The target is a response regulator transcription factor from Micromonospora echinospora.

Target sequence: MIDTITCCCHRDHLTPRELDVVELVALGMSNERIAERLSLSPHTVATHISTAMRRVGAVNRVALVARCYMLRLLTADSWPPVTSGRRCVT

Starting minibinder: SEEFEIALRIASRALGVSEETLRKNKKARELIFAMSAFLSFFSNALKRLEKEGKELPEEEREEALEGLATDFEEAIRDVREALREAS

Modelled complex:
């Protein structure tokens, strides 16, 4: 059972915008490409990636995607990969 | 796990070190585990795409593969650095 404790522990890990960025990282997009896609500056994208890495304990982009997958923040049930849409339930 | 052995083999070949050397280094093992979870993620996503009978446009596929290869090379460099720190 994916219980409320696991969901609550991840509730504030990543913002919706950070999750949007992670989805595009999982597709192999560069920060510049992500910035164009989301209408953000490349600096803002880099900040989102850096913040997401710190929150999930990832030291590189591969680890970021892997951690999000293991934490069930990112799903492989479709292509393109998408965030799960899960919310913390208490 | 199968993905872990694949990632271990890839890192061993890329770095020119034995799989046993990689297994003995805790930081290298952790990095290789992340690489294996990454491979598992993509294997599952590609199996889903195949089951749905879909293909990415060639340009999108090539761009994604280039980006993923770049990210994977970064992970391999991190494994090399973990080995250097132990020596």

All structures and binding outcomes here are computed predictions, so experiments might tell a different story.

## Variant 1

Q: The binder's F42, in helix 3, rests against target W79. Is F42Y predicted to strengthen or weaken binding?

A: Predicted to strengthen it, making this the incumbent. Tyrosine keeps the contact and hydrogen-bonds to the target's A26 backbone, which may explain its edge over phenylalanine.

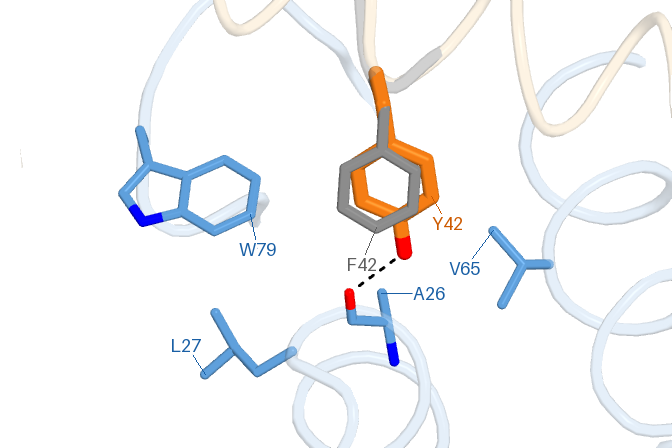
F42Y beside target A26 and W79, with the old side chain gray, the new orange and target residues blue. Only one of the repeated predictions is pictured each time, with dashes for its possible hydrogen bonds; the text follows the consensus of the predictions, so the two can differ.

## Variant 2

Q: Binder F41 nestles among target V65, Y69, L74, T75, A76 and P81, while helix 4's E63 salt-bridges target R33. Would I regret ordering F41P+E63D?

A: Probably; predicted binding is far worse, and no reliable pose emerges. Proline likely disrupts helix 3, though neither replacement is tested alone.

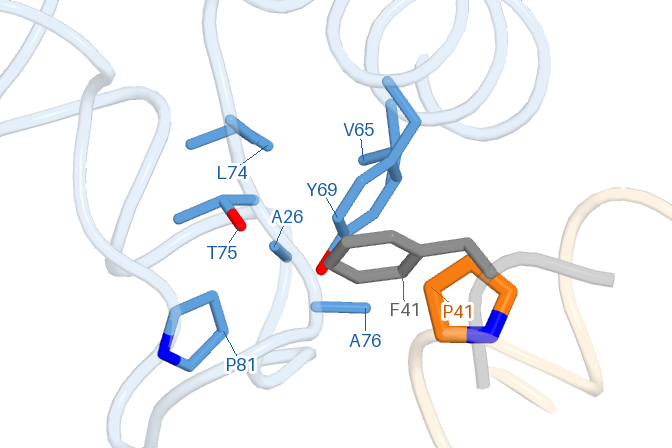
F41P among target V65, Y69 and P81.

## Variant 3

Q: On binder helix 4, D71 salt-bridges target R61 and D78 hydrogen-bonds to target N60. How does D71Q+D78N fare?

A: Predicted binding is badly impaired. Binder N78 keeps its hydrogen bond, but Q71 trades the salt bridge for a hydrogen bond to the target's V25 backbone, and Y42 loses its own. The missing charge pair plausibly contributes.

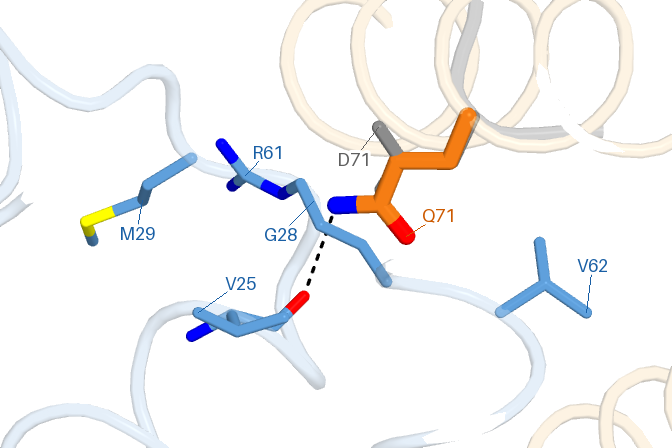
D71Q near target V25 and R61.

## Variant 4

Q: In binder helix 3, A34 contacts target A63 and M35 grazes target V62. Should A34S+M35L strengthen or weaken binding?

A: Neither; predicted binding stays about the same, and the incumbent remains. Both contacts persist, suggesting that these modest changes fit the available space.

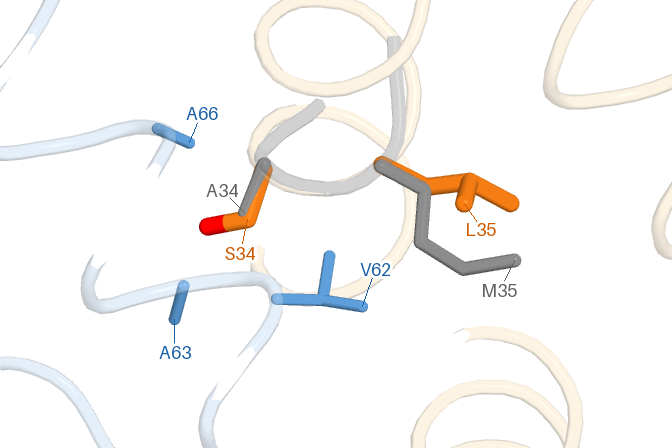
A34S+M35L beside target V62 and A63.

## Variant 5

Q: Binder E63 pairs with target R33, and its neighbor A64 skims target L27 and G28. Is E63A+A64L an order I'd regret?

A: No, predicted binding improves, and both replacements carry forward. The salt bridge disappears, but leucine reaches target L27 and W79. Burying more nonpolar surface may outweigh the loss.

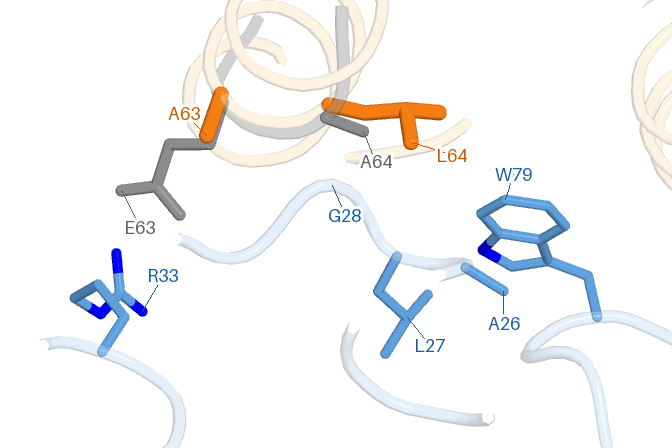
E63A+A64L with target L27, R33 and W79.

## Variant 6

Q: Binder E73, on helix 4, has no lasting contact with the target. What does E73R do?

A: Predicted binding is essentially unchanged, so the incumbent stays. Arginine finds no partner either, probably explaining why reversing the charge matters little.

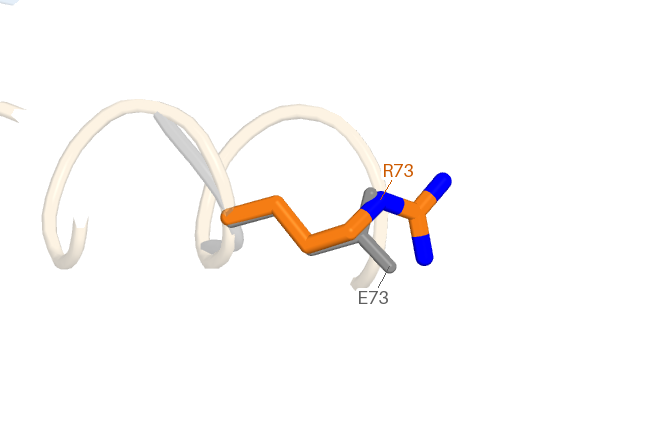
E73R, with no target residue close enough to draw.

## Variant 7

Q: Binder G67 brushes target G28, and binder D71 pairs with target R61. Does G67S+D71E strengthen or weaken binding?

A: It is predicted to weaken it greatly. Serine hydrogen-bonds to G28's backbone and glutamate keeps the salt bridge, yet binder M35, Y42 and L64 lose contacts. The larger side chains may nudge the helices out of place.

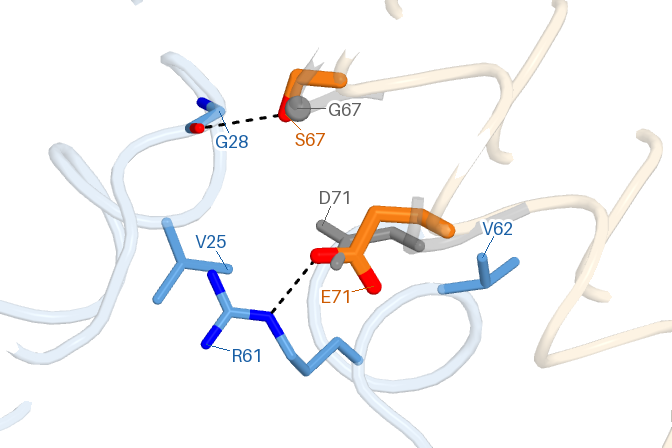
G67S+D71E near target G28 and R61.

## Variant 8

Q: Binder F41 occupies the target's V65/Y69/P81 pocket, while helix 4's E60 grazes target W79. Would I regret F41H+E60I?

A: Probably; modelled binding is far worse, with no dependable placement. Polar histidine may suit this largely hydrophobic pocket poorly, although E60I could contribute.

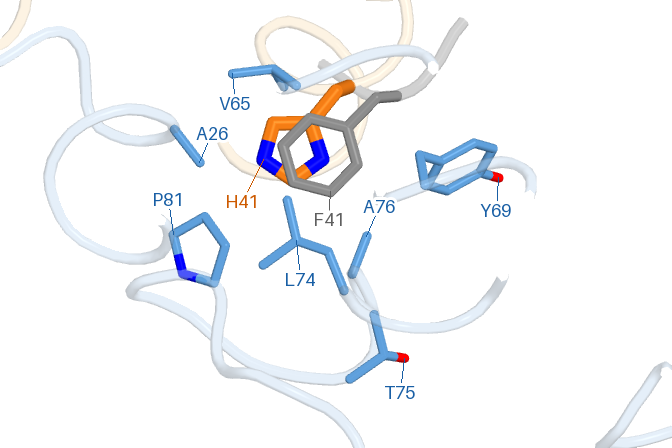
F41H among target V65, Y69 and P81.

## Variant 9

Q: Along binder helix 3, I32 lacks a steady partner, A34 touches target A63, F41 fills the pocket and N44 hydrogen-bonds to target Y69. What is the outcome of I32L+A34D+F41M+N44R?

A: Improved predicted binding, and a new incumbent. Binder D34 and R44 form salt bridges with target R67 and D77 respectively. Methionine retains target V65, Y69 and P81, while leucine stays unengaged. The charge pairs may drive the gain, but no replacement is isolated.

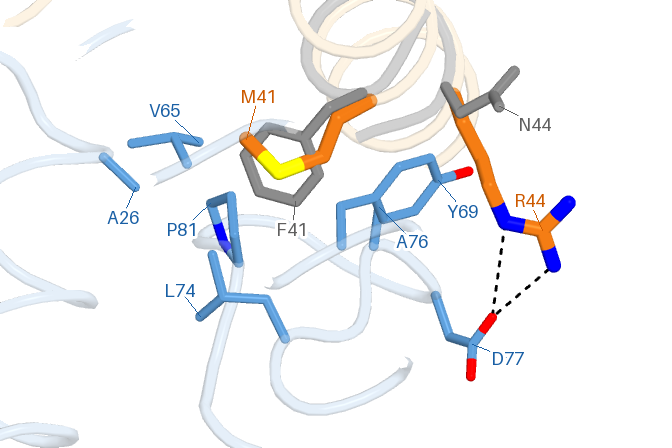
F41M+N44R with target V65, Y69, D77 and P81.

## Variant 10

Q: Binder M41 sits in the pocket, L49 and loop residue L56 touch target W79, and G67 skims target G28. Should M41W+L49H+L56F+G67A strengthen or weaken binding?

A: It is predicted to weaken it sharply. Tryptophan reaches more of the pocket and hydrogen-bonds to the target's T75 backbone, and the others keep their partners. However, binder Y42 loses target A26, so added bulk may distort the fit.

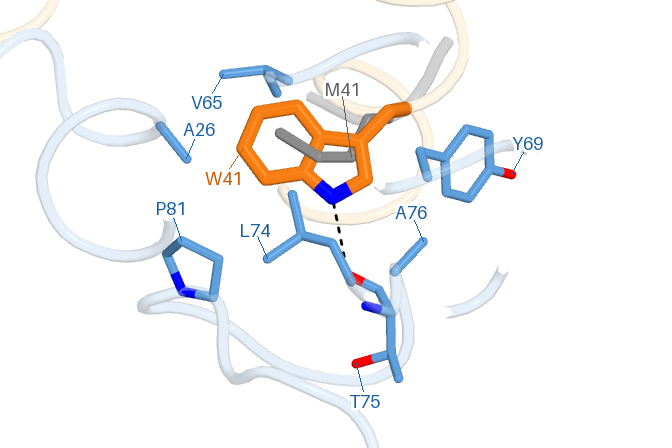
M41W among target V65, Y69 and T75.

## Variant 11

Q: Binder A45, in helix 3, lies against target A76 and W79. Would I regret ordering A45Q?

A: Probably; predicted binding gets worse. Glutamine adds target P81 and a hydrogen bond to the target's S78 backbone, but binder Y42 and L46 lose packing. This spot seems to prefer something small.

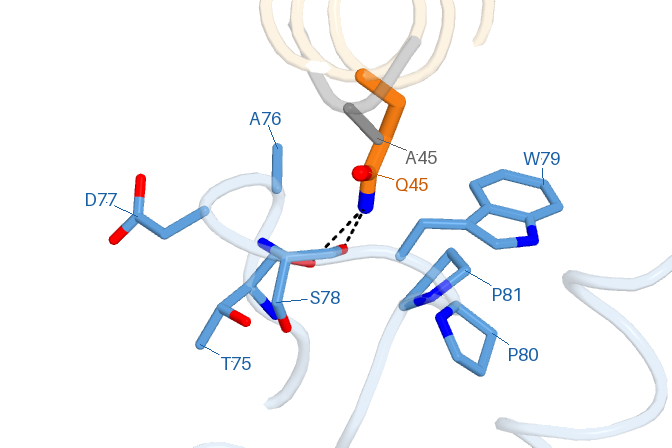
A45Q beside target A76, S78 and W79.

## Variant 12

Q: Binder D34 and D71 pair with target R67 and R61, L68 grazes target A26 and G28, and E74 touches target N60. How does D34H+L68K+D71E+E74N fare?

A: Computed binding is severely impaired, with no trustworthy pose. Losing negative charge and adding lysine near the target's arginines may be responsible.

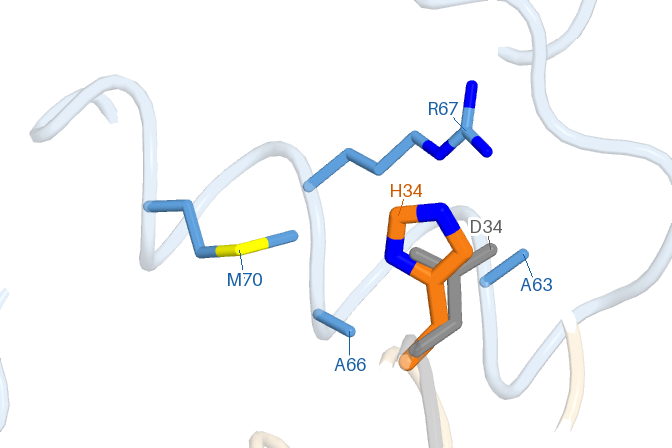
D34H, overlaid on the earlier design's pose, near target A63 and R67.

## Variant 13

Q: Binder M41 contacts target V65, Y69 and P81. Does M41I strengthen or weaken binding?

A: It is predicted to weaken it. Isoleucine keeps those partners, but binder R44 swaps its salt bridge for a hydrogen bond to target Y69, and binder A45 loses target A76. Branching near the backbone may shift the neighbors.

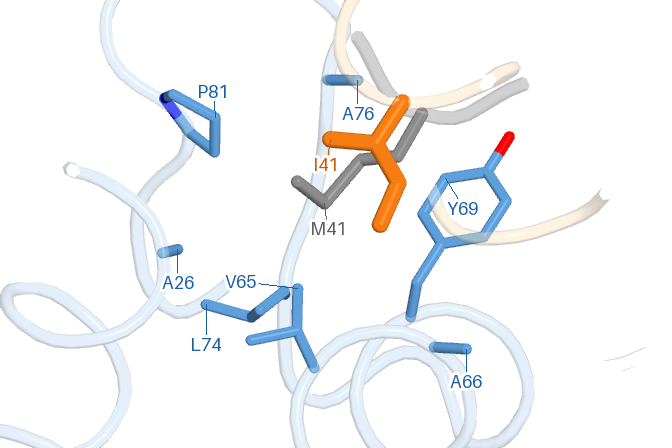
M41I among target V65, Y69 and P81.

## Variant 14

Q: In binder helix 3, F33 and A37 touch target M70, A45 meets target A76 and W79, and K51 has no regular partner. Would I regret F33E+A37V+A45Q+K51A?

A: Probably; predicted binding declines. Valine adds target A66 and Y69, glutamate loses M70, and glutamine again bonds to the target's S78 backbone. A45Q is unfavorable alone, so it may account for the decline.

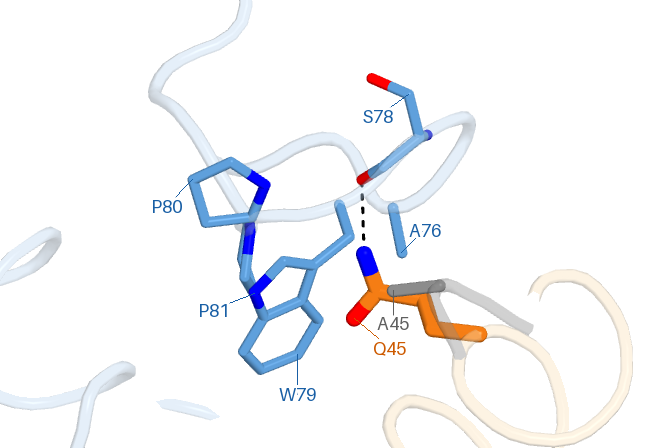
A45Q near target S78, W79 and P81.

## Variant 15

Q: Binder D34 pairs with target R67, A37 touches target M70, E60 skims target W79 and D78 hydrogen-bonds to target N60. What does D34G+A37Y+E60R+D78Q do?

A: It greatly impairs predicted binding, leaving the pose uncertain. Glycine cannot keep the salt bridge and tyrosine may crowd the interface, but the cause is unresolved.

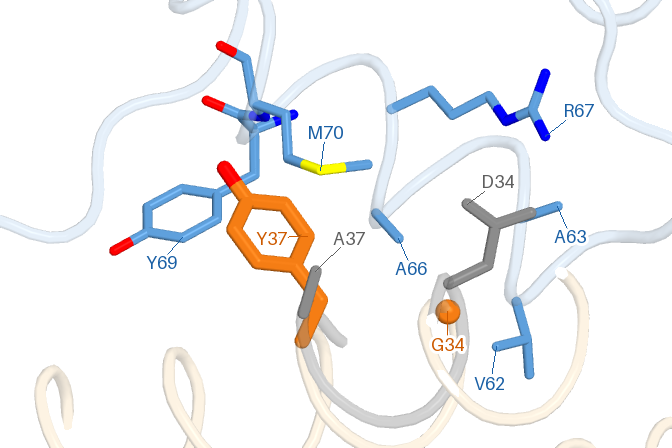
D34G+A37Y, overlaid on the earlier design's pose, near target R67 and M70.

## Variant 16

Q: Binder L31, in helix 3, lightly brushes target V59 and N60. Should L31M strengthen or weaken binding?

A: Neither; predicted binding is about level, and the incumbent stays. Methionine only grazes V59, suggesting a tolerant edge position.

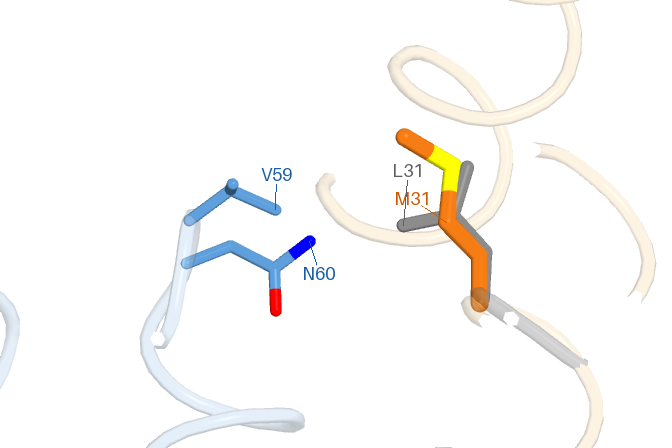
L31M beside target V59 and N60.

## Variant 17

Q: Binder M35 touches target V62, Y42 holds target A26 and W79, L64 meets target L27 and W79, and G67 skims target G28. Would I regret M35R+Y42L+L64F+G67W?

A: Probably; predicted binding is far worse, and no convincing complex forms. Tryptophan may not fit glycine's space, and arginine brings charge to a nonpolar contact.

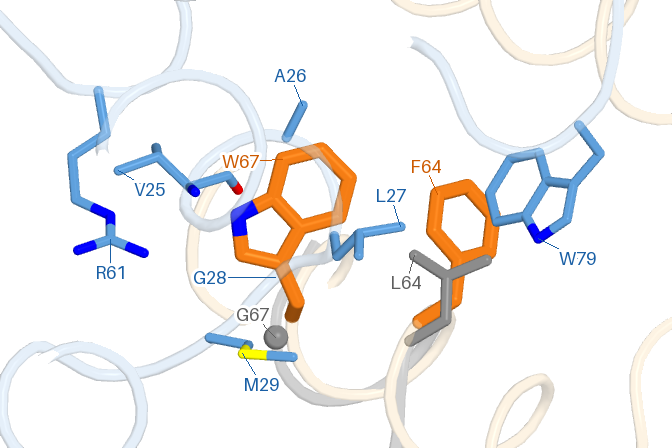
L64F+G67W, overlaid on the earlier design's pose, near target L27, G28 and W79.

## Variant 18

Q: Binder Y42 hydrogen-bonds to the target's A26 backbone and leans on target W79. What is the outcome of Y42A?

A: Roughly unchanged predicted binding, so the incumbent keeps tyrosine. Alanine makes no lasting contact, while binder F72 gains target V62. The contacts don't fully explain this; replacements adopted since F42Y may have made the ring dispensable.

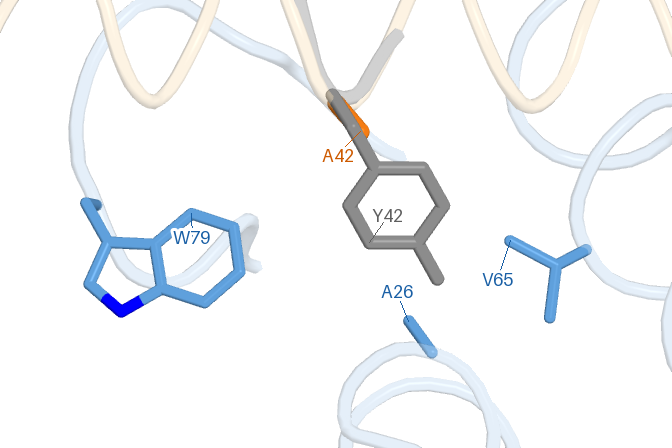
Y42A near target A26, V65 and W79.

## The final design

The best design is variant 9, predicted to bind far better than the start. It carries I32L+A34D+F41M+F42Y+N44R+E63A+A64L.

Final sequence: SEEFEIALRIASRALGVSEETLRKNKKARELLFDMSAFLSMYSRALKRLEKEGKELPEEEREALLEGLATDFEEAIRDVREALREAS

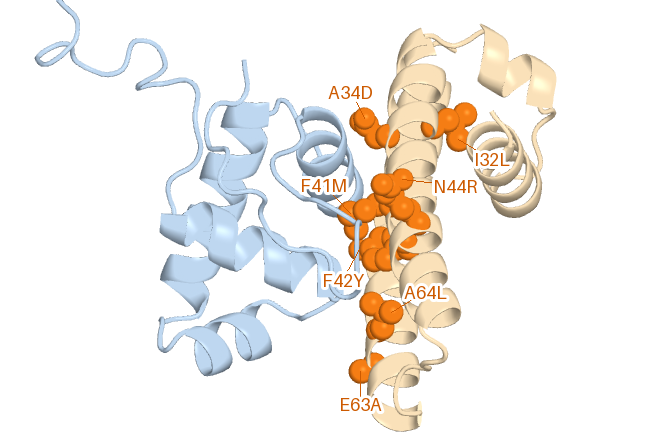
The final complex, with the target pale blue, the binder pale orange and changed side chains as orange spheres.

## What this target wants

The predictions favor a hydrophobic face on binder helices 3 and 4. Binder F38 covers target V62 and V65, methionine or phenylalanine at 41 fills the neighboring pocket, and F33 and A37 meet target M70. Leucines at binder positions 46, 49, 56 and 64 surround target W79. Tyrosine beats phenylalanine at 42, although alanine does about as well in the final setting.

Around that face, the favored design has complementary charges: aspartates at 34 and 71 for target R67 and R61, and arginine at 44 for target D77. Binder D78 hydrogen-bonds to target N60.

The predictions argue directly against isoleucine at 41 and glutamine at 45. Less certainly, because these come with other replacements, they disfavor proline, histidine or tryptophan at 41, enlarging binder G67 and replacing binder D71. A new contact is worth pursuing mainly when its neighbors can keep theirs.